Editing an antibody Fv against an Acinetobacter DUF5666 protein

The starting design is an antibody Fv that sits across strands and acidic loops of its target, a DUF5666 domain-containing protein from Acinetobacter.

Starting design: VH: QVQLQQSGPRLVRPSQTLSLTCAISGDSVSRRMVAWSWIRQSPSRGLEWLGRTFSISRWRNDYAVSVKSRITVNPDTSRNQFTLQLNSVTPEDTALYYCARKVVYNGGNEIWGQGTLVTVSS VL: QSALTQPASVSGSPGQSITISCTGTSSDLGRYNYVSWYQQHPDKAPKVLLYEVSKRPSGVSSRFSGSKSGNTASLTISGLQAEDQADYHCSSRLNDHTYVFGGGTKLTVL

Target: MKFLNLLAVISMLSMSSAYAATLNVKMKKNTQWGEESAQLVTDKGLISIYALELTKKQANDLNTLKKGNCVQIKAKDQTLEKSEGVISIMEFESAKTVKCK

Folding the sequences together gives this model.
Amino acid sequence: MKFLNLLAVISMLSMSSAYAATLNVKMKKNTQWGEESAQLVTDKGLISIYALELTKKQANDLNTLKKGNCVQIKAKDQTLEKSEGVISIMEFESAKTVKCK
Amino acid sequence: QVQLQQSGPRLVRPSQTLSLTCAISGDSVSRRMVAWSWIRQSPSRGLEWLGRTFSISRWRNDYAVSVKSRITVNPDTSRNQFTLQLNSVTPEDTALYYCARKVVYNGGNEIWGQGTLVTVSS
Amino acid sequence: QSALTQPASVSGSPGQSITISCTGTSSDLGRYNYVSWYQQHPDKAPKVLLYEVSKRPSGVSSRFSGSKSGNTASLTISGLQAEDQADYHCSSRLNDHTYVFGGGTKLTVL
């Protein structure tokens, strides 16, 4: 089993079933919108979310995130890899504000 | 560090298919959030964006309306390259063809190949 | 024809500031904040100067700046230098999935 420190949930049974990744982060800036991405500057680095297939609800949920919010992000991506200092989410599912710990 | 090397014929007859290849070094054609594009340049029309392919949850292709019925852009993961096919060419397809790599979360990270001049004539 | 309109040529003297315009419509350039500018020297591939209207890639001089108002984007080159003599192209999203370029502007440094 391989572990990724930035991935909150990876199935320990990676050989057997699909799962959704969960990240818990604290926003350092309001959501930034790039050409084809939503960009979350967080305490765990830059998270880039492919934006062109987001639903209206998904885009709105991302757009409401503000500096200082603690956020739980869920994605259908089976793995979240960090490349060039960026975590890329291709199958974003949801983001919601949660209590900061 | 990422480099794009283009290859393909420089002369194509009208009604034939134009085929070009862009070989990638320093990156993988399958890298997520990276778009692989073709652009052409002619004196009469300047720069024209033709289309792209990239991997998101599956391979996606986007094509300019002006060529959509004739164009195909394909990744080739085994050779780490991507290709352009443009069917049924006419002399108006004569141009300098470029491939390009664009990182979708960082538009400043865009790299172009050296260009391939393709002449379409009988 | 290009979907984005640029002047065919612009000239300036060393040390001056010049501005190159790029005009689209309310459905493309006016709708999106995704204007890019490219510099192209003779016999070379274009290079990105600016993206997302005004952002500079690493290594691009702060003499290059960009702005957008309504359906028109502008590239401003301050402190004009001889090596700035080149063709300049703008691009924008045409829609959610495709792009369009301007016709290009030849900058001559006198």

Binder residues are marked HC (heavy chain) or LC (light chain), and unmarked residues belong to the target. Numbering runs sequentially along each chain and follows no antibody scheme. All structures and binding outcomes here are computed predictions, untested by experiment.

HC R52, HC K102 and LC R93 form salt bridges with the target's E35–E36 loop, while HC R60 pairs with E53 and HC R32 with D77. HC M33, HC F54 and HC I56 gather around Y50, and HC Y105 lies against S48 and V86. Each step edits the template, meaning the best design so far.

1. In which direction does HC Y105→W push binding? Prediction: nowhere; it stays about level. Tryptophan keeps the backbone hydrogen bond to Q39 and the packing against S48 and V86, and also reaches E84. Elsewhere, HC R58 pairs with E53 and LC E52 bonds to the E35 backbone. Either aromatic ring seems to serve, and the added contacts bring no clear benefit. The template keeps tyrosine.

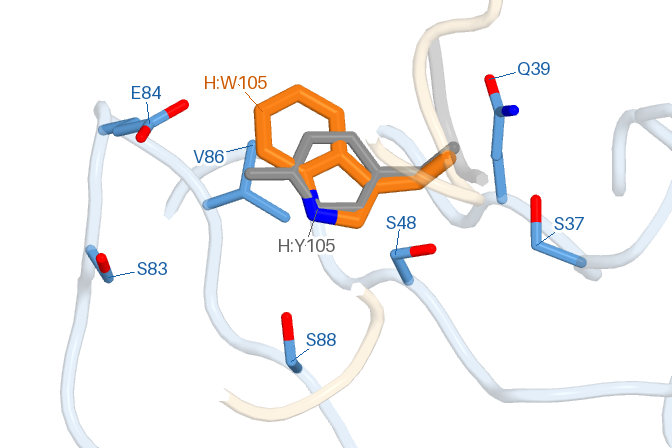
HC Y105→W beside Q39, S48, E84 and V86, with the old side chain gray, the new one orange and target residues blue. Each close-up shows one of several predicted models, with close polar atoms joined by dashes; the text counts only contacts that most of the models share.

2. Which way does HC F54→N shift affinity for the target? Prediction: downward; affinity likely drops. Phenylalanine rests against Y50, whereas the small, polar asparagine finds no lasting partner. Losing the packing between rings probably outweighs the new hydrogen bonds from HC R60 to Y50 and from LC R93 to the E35 backbone. The edit is dropped.

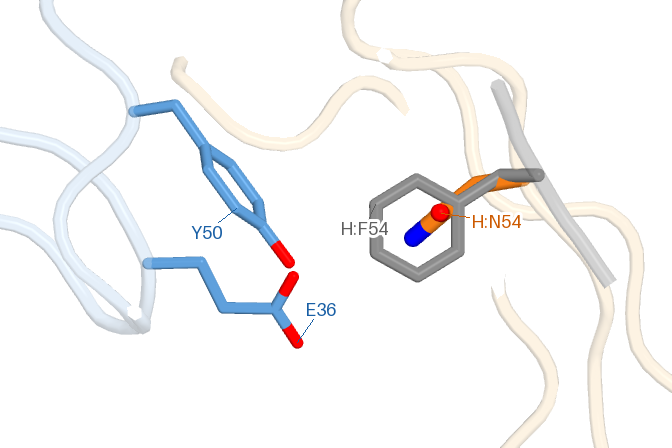
HC F54→N, shown with target E36 and Y50.

3. Is HC Y105→N affinity-enhancing, affinity-reducing or affinity-neutral? Prediction: strongly affinity-reducing. Tyrosine engages Q39, S48 and V86, but the asparagine variant cannot be placed reliably on the target, so its contacts are unknown. Since tryptophan is tolerated, this site probably needs a large ring to cover it. The template is unchanged.

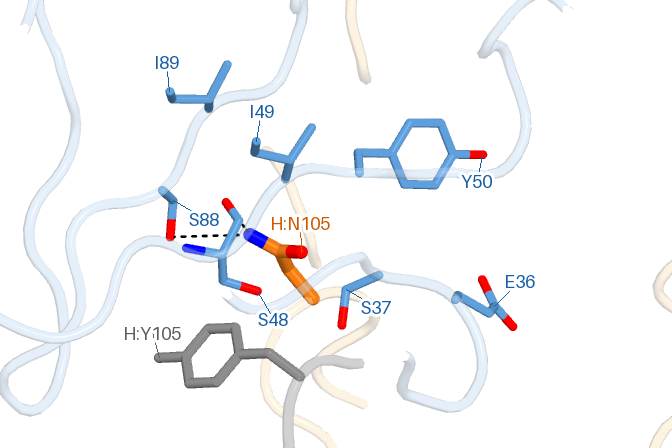
HC Y105→N, drawn with target residues including S37, S48, Y50 and S88.

4. How do HC I56→R and HC E110→D together affect the bound state? Prediction: the bound state is stabilised. Arginine preserves isoleucine's packing against Y50 and M90, while adding salt bridges to E53 and E91 and a hydrogen bond to the M90 backbone. HC position 110 has no steady target contact before or after. Elsewhere, HC R31 pairs with E84 and HC K102 with E36, while LC H97 leaves L52. Arginine's hydrocarbon stem and charged tip plausibly suit a hydrophobic patch edged with acids, though neither edit is tested alone. Both enter the template.

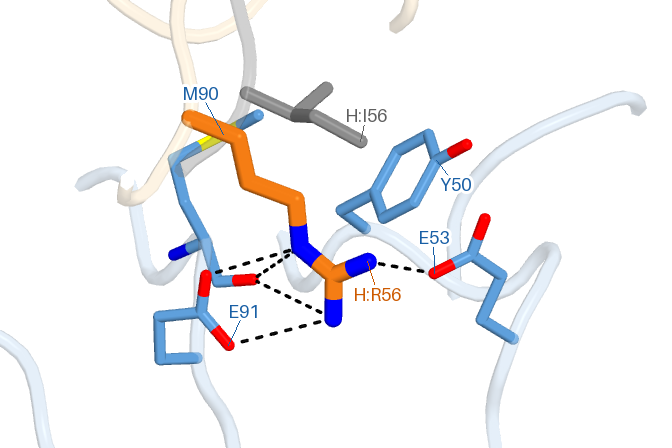
HC I56→R among target Y50, E53, M90 and E91.

5. Would the LC N33→K variant be preferred over the template for engaging the target? Prediction: yes, it is expected to bind better. Neither side chain holds a steady contact with the target, so direct contacts do not explain the gain. LC Y34 gains a hydrogen bond to the backbone of target W33, a close approach of like charges between LC E52 and E35 disappears, and LC Y99 loses its hydrogen bond to E35. Added positive charge may help at a distance from this acidic surface. The edit is carried forward.

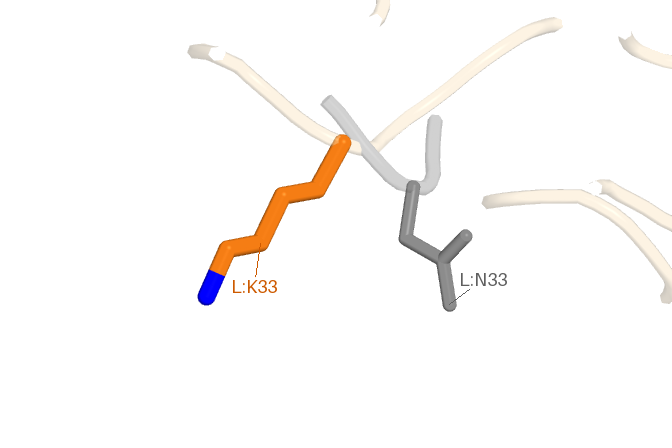
LC N33→K, with no target residue near enough to be drawn.

6. In which direction do HC R31→M and HC R60→Y push binding? Prediction: downward. HC R31's hydrogen bond to S83 gives way to a methionine that only grazes S83 and E84. HC R60's salt bridge to E53 is lost, with no steady contact from tyrosine in its place. HC R32 also loses its hold on E81, and HC F54 on M90. Removing positive charge is a plausible cause, but the cost cannot be assigned to either edit. Neither is kept.

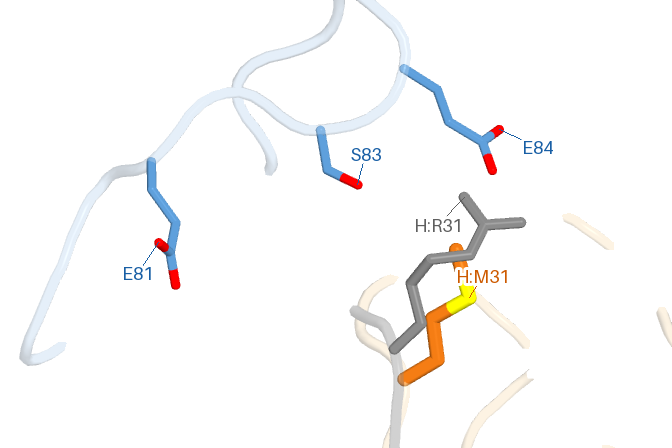
HC R31→M near target E81, S83 and E84.

7. Which way does HC V104→L shift affinity? Prediction: upward; affinity likely rises. Valine touches only E36, while leucine, longer by a carbon, reaches Y50 as well. HC M33 gains contact with I49, although HC R31 loses its hydrogen bond to S83. Leucine probably fills the space beside the Y50 ring more completely, and it joins the template.

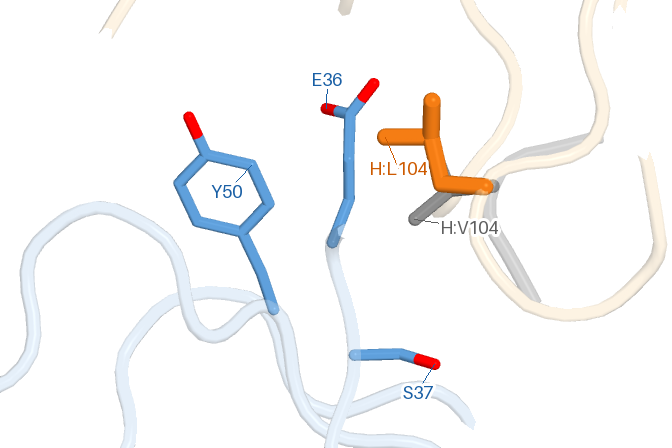
HC V104→L with target E36, S37 and Y50.

8. Is the pair HC S30→H and HC L104→Y affinity-enhancing, affinity-reducing or affinity-neutral? Prediction: affinity-reducing. Histidine gives up serine's faint contact with E81, while tyrosine meets E36 and Y50 as leucine does. HC Y105 gains a hydrogen bond to E84, and LC Y99 loses its packing against E35. The bulky ring may fit less well than leucine, but the contacts offer no clear explanation and histidine may contribute. The template stands.

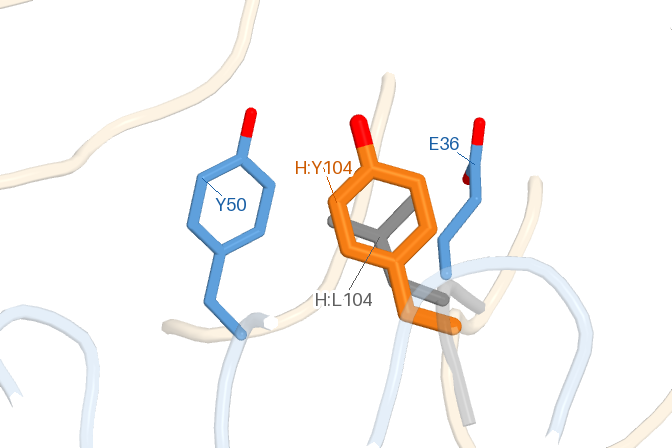
HC L104→Y beside target E36 and Y50.

9. How would you characterise the impact of HC R32→S on the bound state? Prediction: the bound state is essentially unaltered. In this template, arginine lies against E81 and M90 and makes a backbone hydrogen bond to E81. Serine retains all of this and adds another hydrogen bond to E81, while HC S57 loses its backbone bond to E91. Positive charge therefore seems dispensable here. With no clear gain, the template keeps arginine.

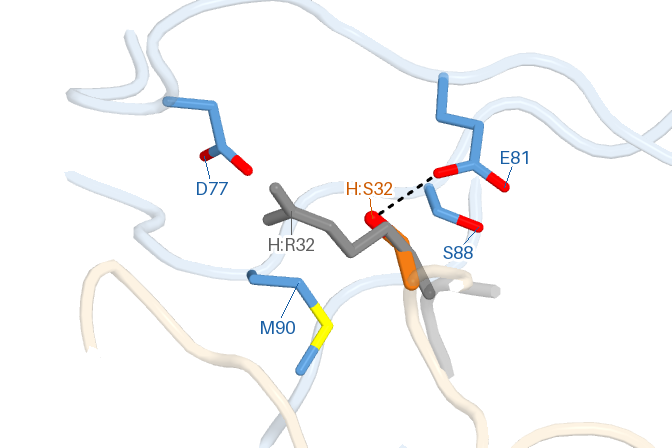
HC R32→S with target D77, E81, S88 and M90.

10. Would the LC E52→H variant be preferred over the template? Prediction: no; neither is expected to bind better. Histidine reproduces glutamate's packing against G34 and E35 and its hydrogen bond to the E35 backbone. Fit against the loop appears to matter more than the negative charge. Glutamate stays.

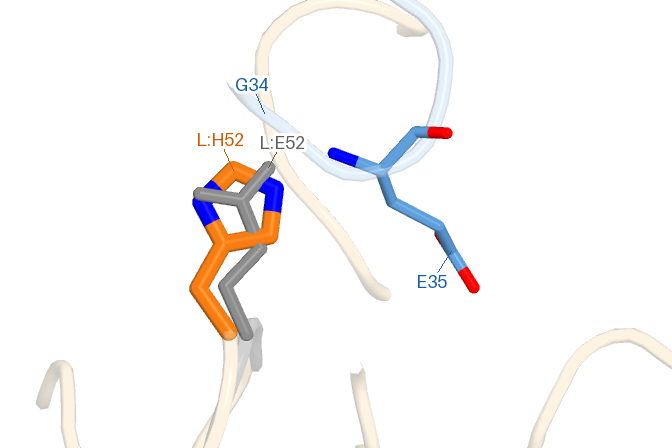
LC E52→H next to target G34 and E35.

11. In which direction do HC K102→R and HC L104→T push binding? Prediction: downward. Arginine maintains lysine's salt bridges to E35 and E36, but threonine touches only E36 and no longer reaches Y50. HC M33 also loses I49, while LC R93 picks up L52. This reverses the packing gains of step 7, making the short, polar threonine the likelier cause, although the edits are not separated. Both are discarded.

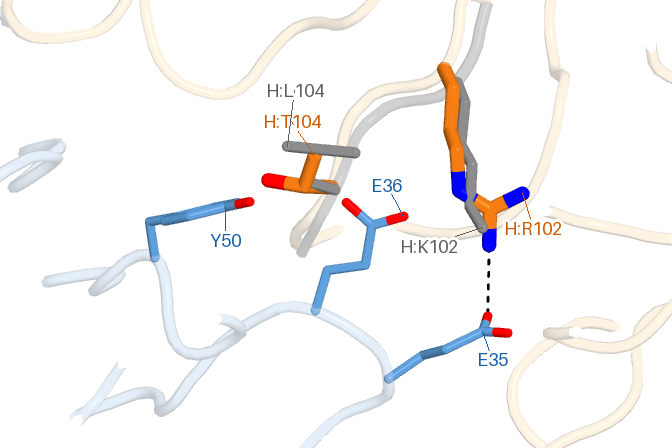
HC L104→T and HC K102→R with target E35, E36 and Y50.

12. Which way does LC E52→K shift affinity? Prediction: downward; affinity likely drops. Lysine still touches G34 but loses both the packing against E35 and the bond to its backbone. LC R93 loses its own bond to that backbone and gains contact with L52. Glutamate and histidine both hold E35, which suggests that a complementary charge cannot make up for a poorer fit here. The template is retained.

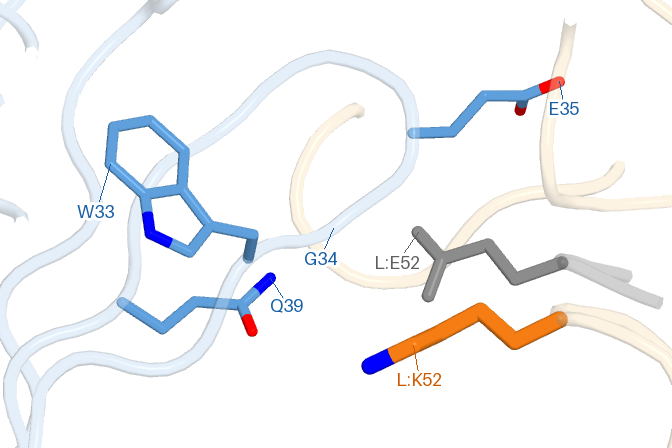
LC E52→K with target W33, G34, E35 and Q39.

13. Is HC S57→T affinity-enhancing, affinity-reducing or affinity-neutral? Prediction: affinity-neutral. Both residues sit against E91 and hydrogen-bond to it through backbone and side chain. Threonine keeps the hydroxyl, and its extra methyl group apparently adds little. Serine remains.

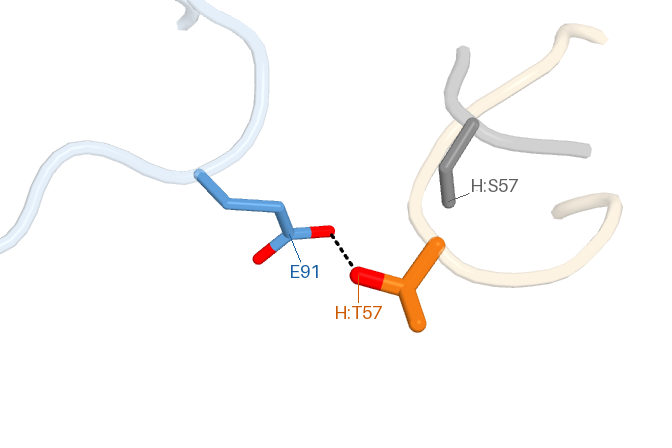
HC S57→T beside target E91.

14. What does HC R60→K do to the bound state? Prediction: it leaves it about as stable as before. Lysine forms the same salt bridge with E53 as arginine, so either long, positive side chain seems adequate. The template keeps arginine.

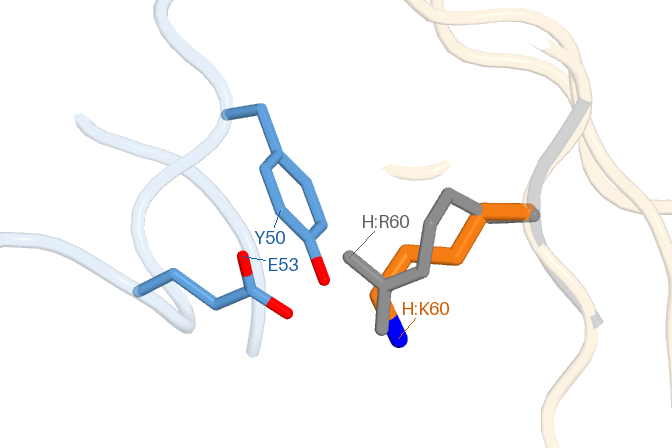
HC R60→K with target Y50 and E53.

15. Would the LC Y99→L variant be preferred over the template? Prediction: no; the two are expected to bind about equally. Tyrosine lies against E35 and hydrogen-bonds to E36, whereas leucine merely brushes E35. LC R93 meanwhile trades its bond to the E35 backbone for salt bridges to E35 and E36 and contact with L52, which may offset the loss. The edit is not adopted.

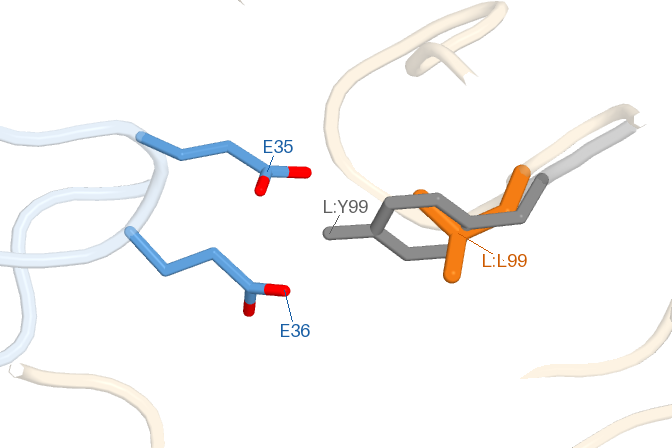
LC Y99→L near target E35 and E36.

The best design overall is the template from step 7, carrying HC I56→R, HC V104→L, HC E110→D and LC N33→K. It is predicted to bind far better than the starting design, and its interface is modelled with confidence.

Final design: VH: QVQLQQSGPRLVRPSQTLSLTCAISGDSVSRRMVAWSWIRQSPSRGLEWLGRTFSRSRWRNDYAVSVKSRITVNPDTSRNQFTLQLNSVTPEDTALYYCARKVLYNGGNDIWGQGTLVTVSS VL: QSALTQPASVSGSPGQSITISCTGTSSDLGRYKYVSWYQQHPDKAPKVLLYEVSKRPSGVSSRFSGSKSGNTASLTISGLQAEDQADYHCSSRLNDHTYVFGGGTKLTVL

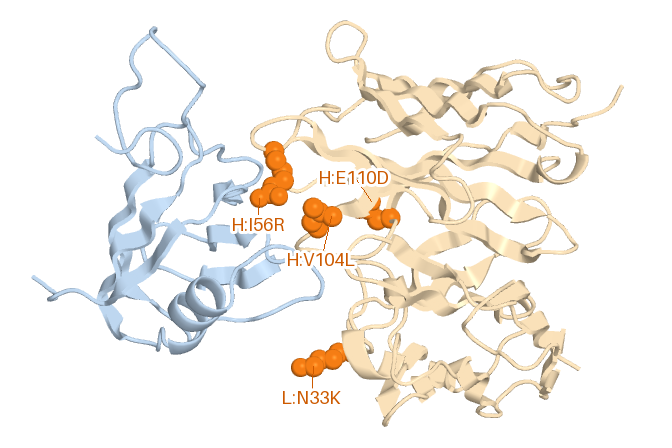
The final complex, with the target pale blue, the binder pale orange and side chains that differ from the start as orange spheres.

The predictions favour a binder that covers the target's Y50 and M90 and meets the surrounding acids with positive charge. For packing, they favour an aromatic ring at HC 54, leucine at HC 104 and, against S48 and V86, tyrosine or tryptophan at HC 105. For charge, the best design places arginine at HC 56 between E53 and E91, and sets HC R52 and HC K102 against the E35–E36 loop. Either arginine or lysine serves at HC 60, and lysine is favoured at LC 33 even without direct contact. Serine or threonine suits HC 57, glutamate or histidine suits LC 52, and HC 32 and LC 99 tolerate the smaller residues tried.

The predictions disfavour asparagine in place of the rings at HC 54 and especially HC 105, and lysine at LC 52. On the weaker evidence of paired edits, they also argue against threonine or tyrosine at HC 104 and against removing the arginines at HC 31 and HC 60 together. Positive charge appears to help against this target so long as close packing and backbone hydrogen bonds are preserved.